The target is an anti-sigma factor antagonist from Rhodobacterales, and the sequence used may represent one domain of the protein.

Target sequence: MKLETERHGDLLLVRVQEPRLDAALAIRFKDALRALAAEGTPRVLLDLEQVGFLDSSGLGALVAVMKYLQPARTLELACLSPGVERVFALTHMGRVFTVHETVAAARAGGGEADTAPAPPQSDPGPAPA

The site is largely helical. Target residues Ser56 to Tyr68 run through its middle, preceded by loop residues Leu54 and Asp55, with Ala26 to Arg34 on one flank and Arg86 to Val96 on the other. The binder is a three-helix miniprotein of 79 residues.

Starting design: SLKEQQEATLQELKEILSKVPGDPEDIVAMRKAFLRVYRPIYKELIAKVKPGDEYMLEQIEMIKKFIEQDEKAIKEAEQ

The predicted pose of the binder on its target:
């Protein structure tokens, strides 16, 4: 499982360097991300730029990680490819996850004392606007 | 109104997903939660699709495959 990490203050950036997030990788992805999240940053940001395919197992892995991090920490996503964006639109997952167009947009919101607070509860929706 | 129906659907989705376990080893409970999301979507698409709407046909095929994948995983885990 190819993941690269960078810490940016309160944000752990995780670049997923796999073309597919599917049944073959879902368990390994989930385990690897839970282990990386042990660093304890309040925000974990997945850069999905290289991911072109996502199925129900991949969605399940994303939700499982989000639930594992709640309530103290958030899972956020960035750079959805057209294929992944189509899945999110069809399944309404864009209303469940916090999704950024770019990593830069996510980091601009996270570097200040007024960063949007992570939701402390298990509400599957994104943090309040 | 359509806006009110969409908001009710979002609330139901949030409620369904709040019951998804954080432990990835509980495959059955997670898959059942996703089926509660997917099946209404599939039913709605089938009801609205018109001949020649290739985009909607692709969406139907996609959600159908998700349903089949999750049903298969549940069946295998319960055997």
């Amino acid at each position: 499982m190819k993941l690269e990490t960078e810490r940016h203050g309160d944000l752990l950036l995780v670049r997923v360097q796999e073309p597919r997030l599917d049944a073959a990788l879902a368990i390994r992805f989930k385990d690897a991300l839970r282990a990386l999240a042990a660093e304890g940053t309040p925000r974990v940001l997945l850069d999905l730029e290289q991911v072109g395919f996502l199925d129900s197992s991949g969605l399940g892995a994303l939700v499982a990680v989000m639930k594992y991090l709640q309530p103290a920490r958030t899972l956020e996503l960035a750079c959805l490819s057209p294929g992944v964006e189509r899945v999110f639109a069809l399944t309404h997952m864009g209303r469940v996850f916090t999704v950024h167009e770019t990593v830069a947009a996510a980091r601009a919101g996270g570097g200040e004392a007024d960063t949007a607070p992570a939701p402390p509860q298990s509400d599957p929706g994104p943090a309040p606007a | 109104s359509l806006k009110e129906q969409q908001e009710a659907t979002l609330q139901e989705l949030k409620e369904i997903l709040s019951k998804v376990p954080g432990d990835p080893e509980d495959i059955v409970a997670m898959r059942k939660a996703f089926l509660r999301v997917y099946r209404p979507i599939y039913k709605e698409l089938i009801a609205k699709v018109k001949p020649g709407d290739e985009y909607m046909l692709e969406q139907i095929e996609m959600i159908k495959k998700f349903i089949e994948q999750d049903e298969k995983a549940i069946k295998e885990a319960e055997q």

All structures, and all judgments of whether binding rises, falls or holds, are computed rather than measured. Each variant is compared with the parent, the best design up to that point.

The first variant combines S18D, F34Y and E58V. In the binder, Ser18 makes a backbone hydrogen bond to target Lys67, Phe34 on helix 2 rests against target Leu59, Gly60, Val63 and Met93, and Glu58 grazes target Arg86. The predicted effect on binding is strongly unfavorable. Asp18 keeps the backbone bond and Val58 makes no steady contact. Tyr34 hydrogen bonds to the backbone of target Gly60 but packs only on that residue. Lost nonpolar packing is a plausible cause, although the three substitutions are not separated here.

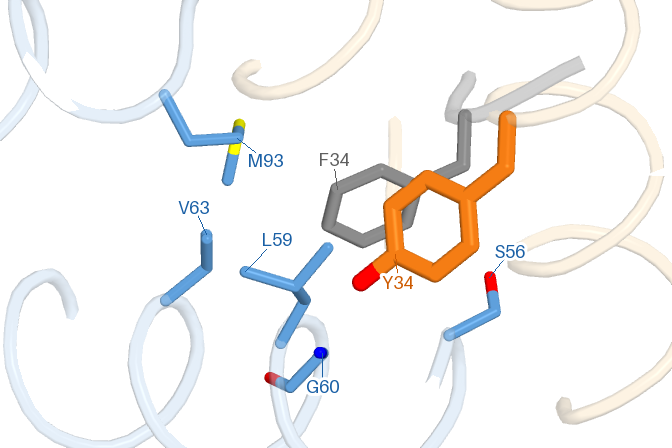
F34Y beside target Ser56, Leu59, Gly60, Val63 and Met93, with the old side chain gray, the new one orange and target residues blue. Each close-up shows one of several predicted models, with close polar atoms joined by dashes; the text counts only contacts that most of the models share.

The next variant carries F34E, E58Y and D70N, altering the same phenylalanine and glutamate along with binder Asp70, which hydrogen bonds to target Ser56. It is predicted to be a far weaker binder than the parent, and no reliable pose emerges. A carboxylate would be costly to bury where the ring lay, though the other substitutions may contribute.

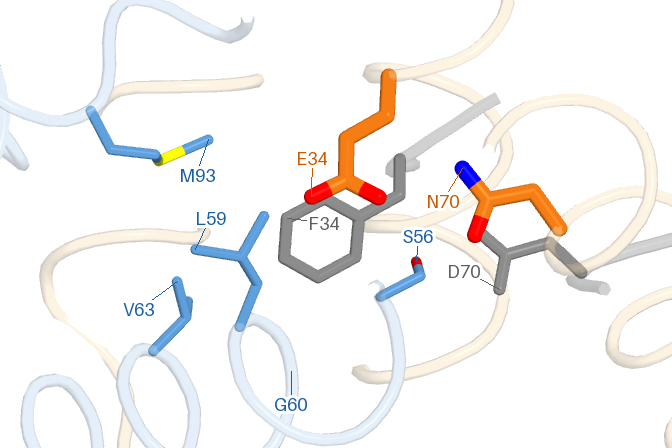
F34E and D70N, overlaid on the parent's pose, with target Ser56, Leu59, Gly60, Val63 and Met93.

Q6E, G22E and P24I alter helix 1 and the following loop. Binder Gln6 has no steady contact, Gly22 brushes target Arg34 and Ala64, and Pro24 lies against target Lys30. Together they are a predicted improvement, and this variant becomes the parent. Ile24 reaches target Ala26, Ile27, Lys30, Gly60 and Ala61, while both new glutamates lightly touch basic target residues. Binder Glu25 gains contact with target Ile27, and Phe34 shifts from target Val63 and Met93 toward Ser56. The isoleucine's broader nonpolar packing is an attractive explanation, but it is not tested alone.

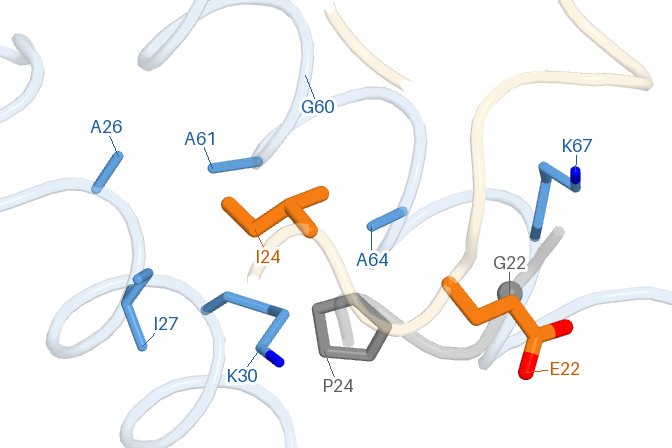
P24I and G22E with target Ala26, Ile27, Lys30, Gly60, Ala61, Ala64 and Lys67.

F66D replaces a phenylalanine on binder helix 3 that packs against target Val87. The substitution severely impairs predicted binding, leaving no dependable model of the complex. Aspartate cannot cover the valine as the ring does, and it would probably bring a negative charge close to target Asp55.

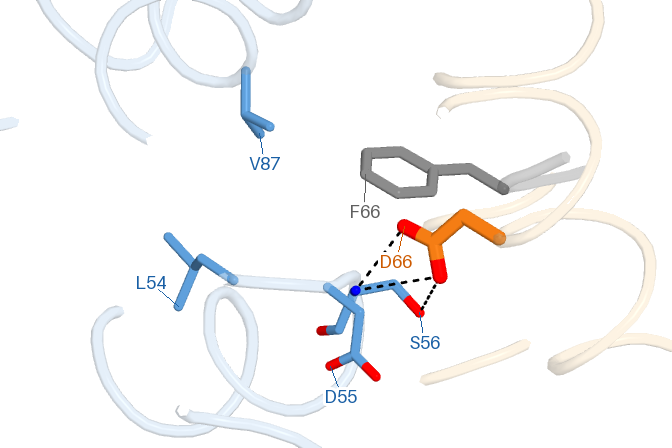
F66D with target Leu54, Asp55, Ser56 and Val87.

One helical turn away, M62K changes a binder methionine that lies across target Arg86, Val87 and Leu90. Its computed effect is strongly unfavorable. The lysine loses that packing and places its positive charge near target Arg86. Although similar in length to methionine, it probably suffers both from repulsion and from presenting a charged tip to a largely nonpolar patch.

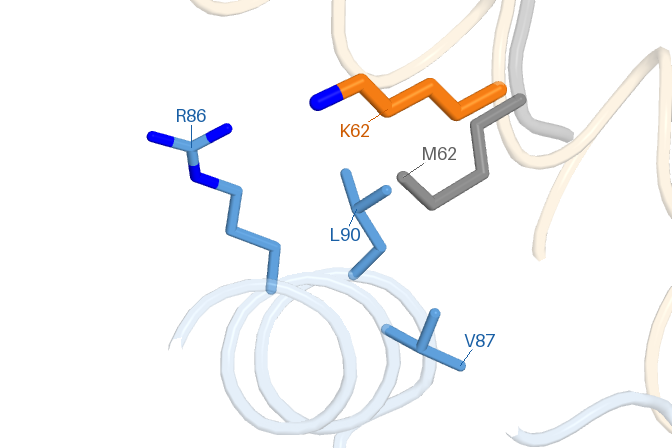
M62K with target Arg86, Val87 and Leu90.

F34Y is then made alone, in a parent whose Phe34 contacts target Ser56, Leu59 and Gly60. The variant is expected to bind far more weakly. Tyr34 retains only Gly60, and binder Val20 and Ile41 lose their contacts with target Val63 and His92, respectively. New hydrogen bonds from binder Leu17 and Gln69 do not compensate. One added hydroxyl is thus enough to cause the loss, which suggests a snug site with little tolerance for polar groups, consistent with both earlier variants at this position.

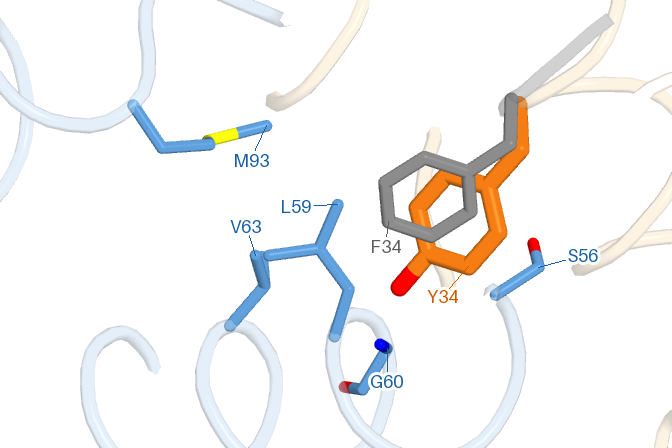
F34Y with target Ser56, Leu59, Gly60, Val63 and Met93.

E6R reverses the charge of binder Glu6, which only skims target Arg95. In the model this is a neutral change, and the parent is retained. Arg6 forms a backbone hydrogen bond with target Arg95. Since opposite charges fare alike, side-chain charge seems to matter little at this edge of the interface.

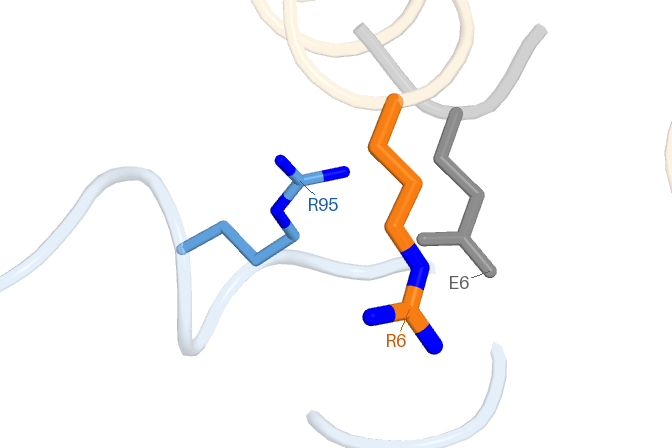
E6R with target Arg95.

K19A, E22G and Q59I are introduced together. Binder Lys19 grazes target Lys67, Glu22 lightly touches target Lys30, Arg34 and Ala64, and Gln59 packs against target Leu90. The combination impairs predicted binding. Ala19 and Gly22 keep the same faint contacts, and Ile59 adds target Arg86, so the contacts do not explain the decline. Restoring glycine may loosen the loop or remove an attraction to nearby basic residues, but its share is unknown.

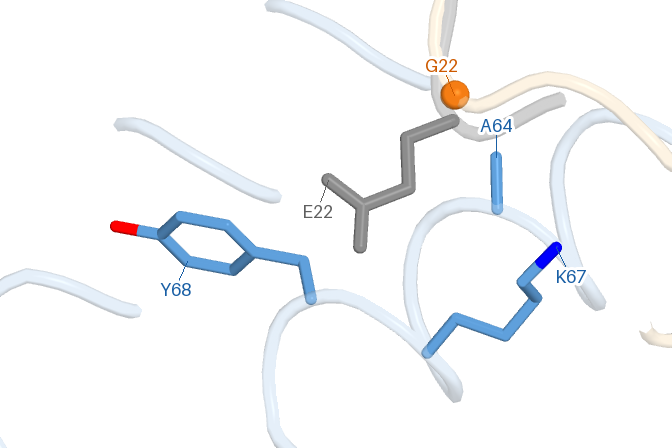
E22G with target Ala64, Lys67 and Tyr68.

E25F replaces a binder loop glutamate that packs on target Ile27 and forms a salt bridge with target Lys30, while lying near the like-charged target Asp31. The predicted effect is unfavorable. Phe25 leans on target Lys30 but cannot pair with its charge, and neither it nor binder Ile24 now packs on target Ile27. These losses appear to outweigh both the relief of repulsion and a few contacts gained elsewhere.

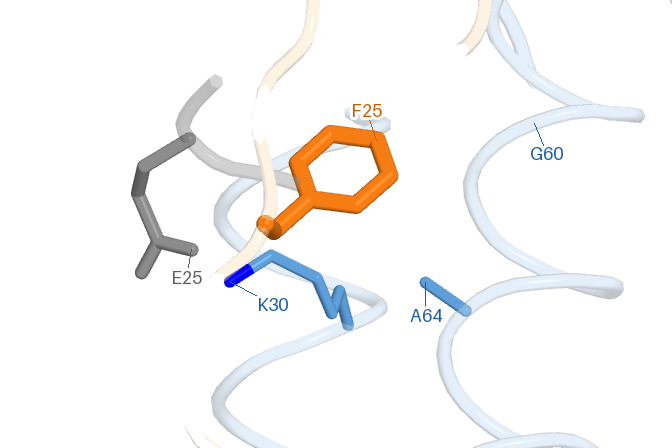
E25F, with the parent overlaid on the variant's pose, beside target Lys30, Gly60 and Ala64.

S18Y, D23W and R31L affect the binder serine whose backbone bond involves target Lys67, an aspartate that brushes target Lys30, and an arginine that hydrogen bonds to target Ser57. This variant is a far weaker binder by prediction and cannot be placed on the target with confidence. Two bulky aromatics in and near the loop may crowd the interface, but no single substitution can be blamed.

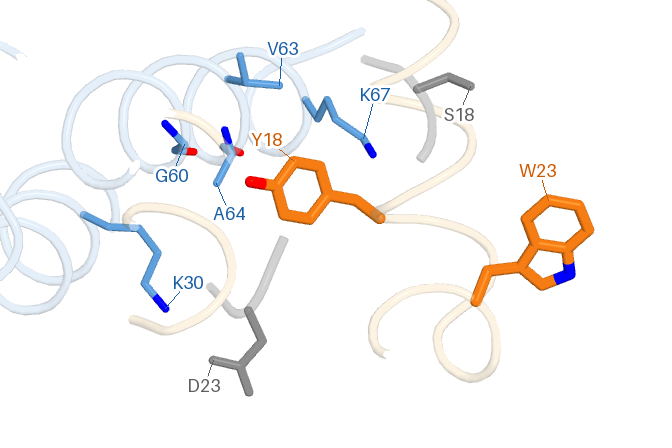
D23W and S18Y, overlaid on the parent's pose, with target Lys30, Gly60, Val63, Ala64 and Lys67.

I41V shortens a side chain on binder helix 2 that packs against target Leu90, Thr91 and His92. The change is computed to be neutral and is not carried forward. Val41 only just reaches target Leu90, but binder Val37 now packs on target Thr91. The neighboring residue may make up for the missing carbon, allowing a smaller nonpolar side chain here.

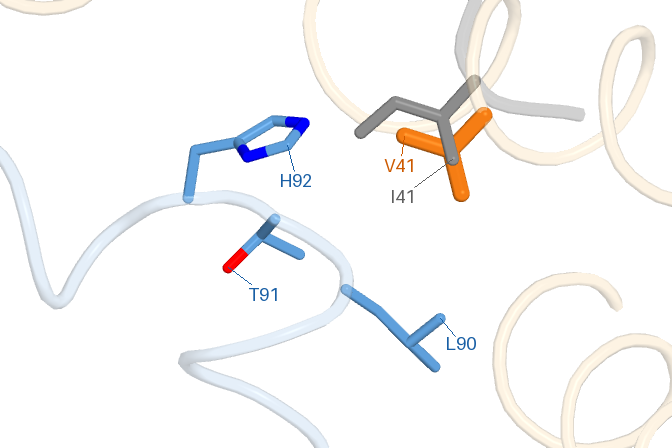
I41V with target Leu90, Thr91 and His92.

I41R, L45I and D70Q change that same isoleucine, a binder leucine at the fringe of target Leu90, and the aspartate bonded to target Ser56. The set greatly impairs predicted binding, and no credible pose is found. A long, charged arginine may not fit where isoleucine and valine both serve. Disturbing the Asp70 hydrogen bond is another possible cause.

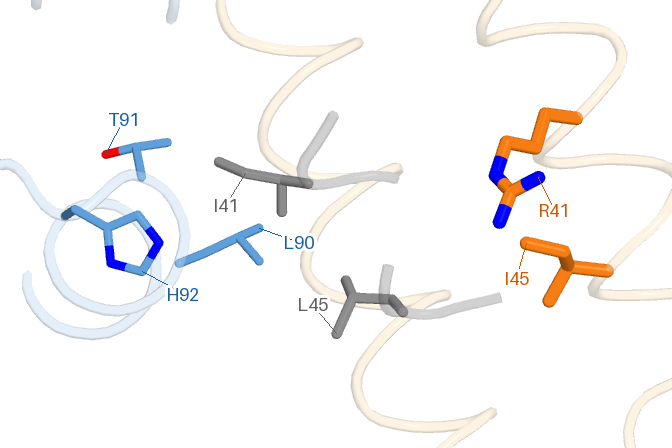
I41R and L45I, overlaid on the parent's pose, with target Leu90, Thr91 and His92.

R31F removes the arginine on binder helix 2 that hydrogen bonds to target Ser57. Its predicted effect is favorable, and the variant becomes the parent. Phe31 gives up the hydrogen bond and packs against target Ser56. A fairly rigid ring covering this small residue may be worth more than a polar contact made by a flexible arginine that water can readily solvate. The earlier variant containing R31L carried two other substitutions, so it does not establish whether the residue must be aromatic.

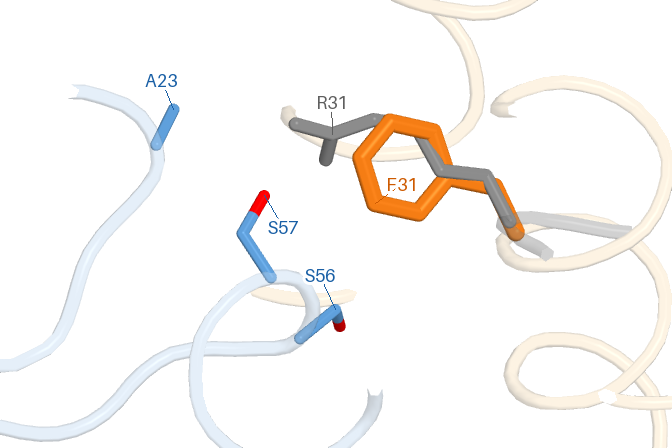
R31F with target Ala23, Ser56 and Ser57.

S18A, Q59K and M62E follow. Binder Ser18 has its backbone bond to target Lys67, Gln59 rests on target Leu90, and Met62 spans target Arg86, Val87 and Leu90. The variant is expected to bind far more weakly and has no well-defined pose. Glutamate could in principle pair with target Arg86, yet variants with either charge at position 62 fare poorly. This points to a need for nonpolar packing, although Lys59 might also be repelled by that arginine.

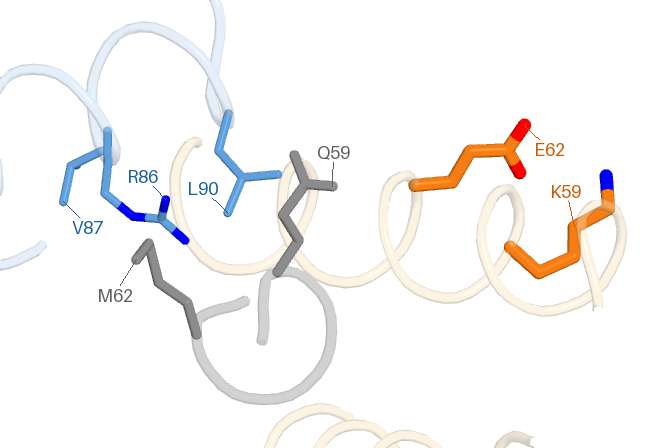
M62E and Q59K, overlaid on the parent's pose, with target Arg86, Val87 and Leu90.

L17A, V37N and M62P involve all three binder helices. Leu17 packs against target Val63, Met93 and Val96, Val37 grazes target Thr91 and Met93, and Met62 covers the patch around target Val87. Together they are a large setback for modelled binding, with no trustworthy pose. Each removes nonpolar surface, and proline probably also distorts helix 3, so several causes may act at once.

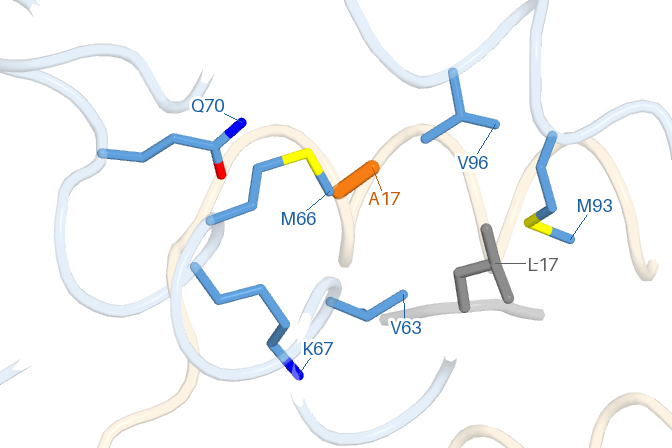
L17A, overlaid on the parent's pose, with target Val63, Met66, Lys67, Gln70, Met93 and Val96.

Another variant joins E22P, P40G and Q69S. In this parent, binder Glu22 lightly touches target Lys30, Arg34, Ala64, Lys67 and Tyr68, while Pro40 and Gln69 have no steady target contact. The combination sharply impairs predicted binding. Pro22 packs on target Lys67, Gly40 remains out of contact and Ser69 brushes target Ser57. Binder Phe34 regains target Val63 and Met93, but Ile24 loses target Ala26 and Ala61, and Glu25 loses target Ile27. Proline may reshape the loop, and glycine may weaken helix 2.

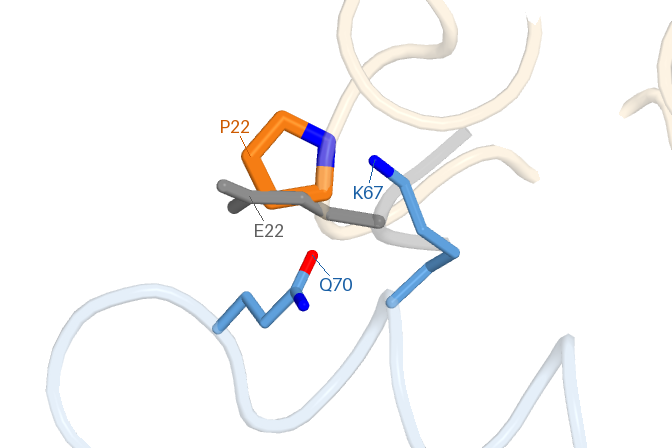
E22P, with the parent overlaid on the variant's pose, beside target Lys67 and Gln70.

The best design overall carries Q6E, G22E, P24I and R31F. It is predicted to bind better than the starting design, and its interface is modelled with confidence.

Final design: SLKEQEEATLQELKEILSKVPEDIEDIVAMFKAFLRVYRPIYKELIAKVKPGDEYMLEQIEMIKKFIEQDEKAIKEAEQ

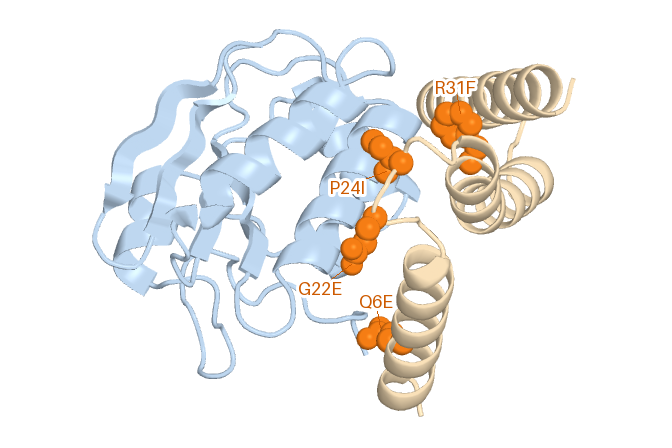
The final complex, with the target pale blue, the binder pale orange and the side chains that differ from the start as orange spheres.

For this target, the predictions favor a broad nonpolar face edged by a few polar contacts. The clearest requirements are binder Phe34 over target Leu59 and Gly60, and binder Met62 and Phe66 around target Val87. Binder Phe31 usefully covers target Ser56, and position 41 accepts isoleucine or valine near target Leu90. Binder Leu17 against target Val63, Met93 and Val96, Ile24 against target Ala26 and Ile27, Glu22 in the loop and the Asp70 hydrogen bond to target Ser56 all seem worth keeping, although each is changed only in combination. Binder position 25 does better with glutamate than phenylalanine beside target Lys30, whereas position 6 tolerates either charge. The predictions argue against even an added hydroxyl at binder position 34, against charged replacements at 62 or 66 and, more tentatively, against changes that pull the binder's first loop away from target Ala26 and Ile27.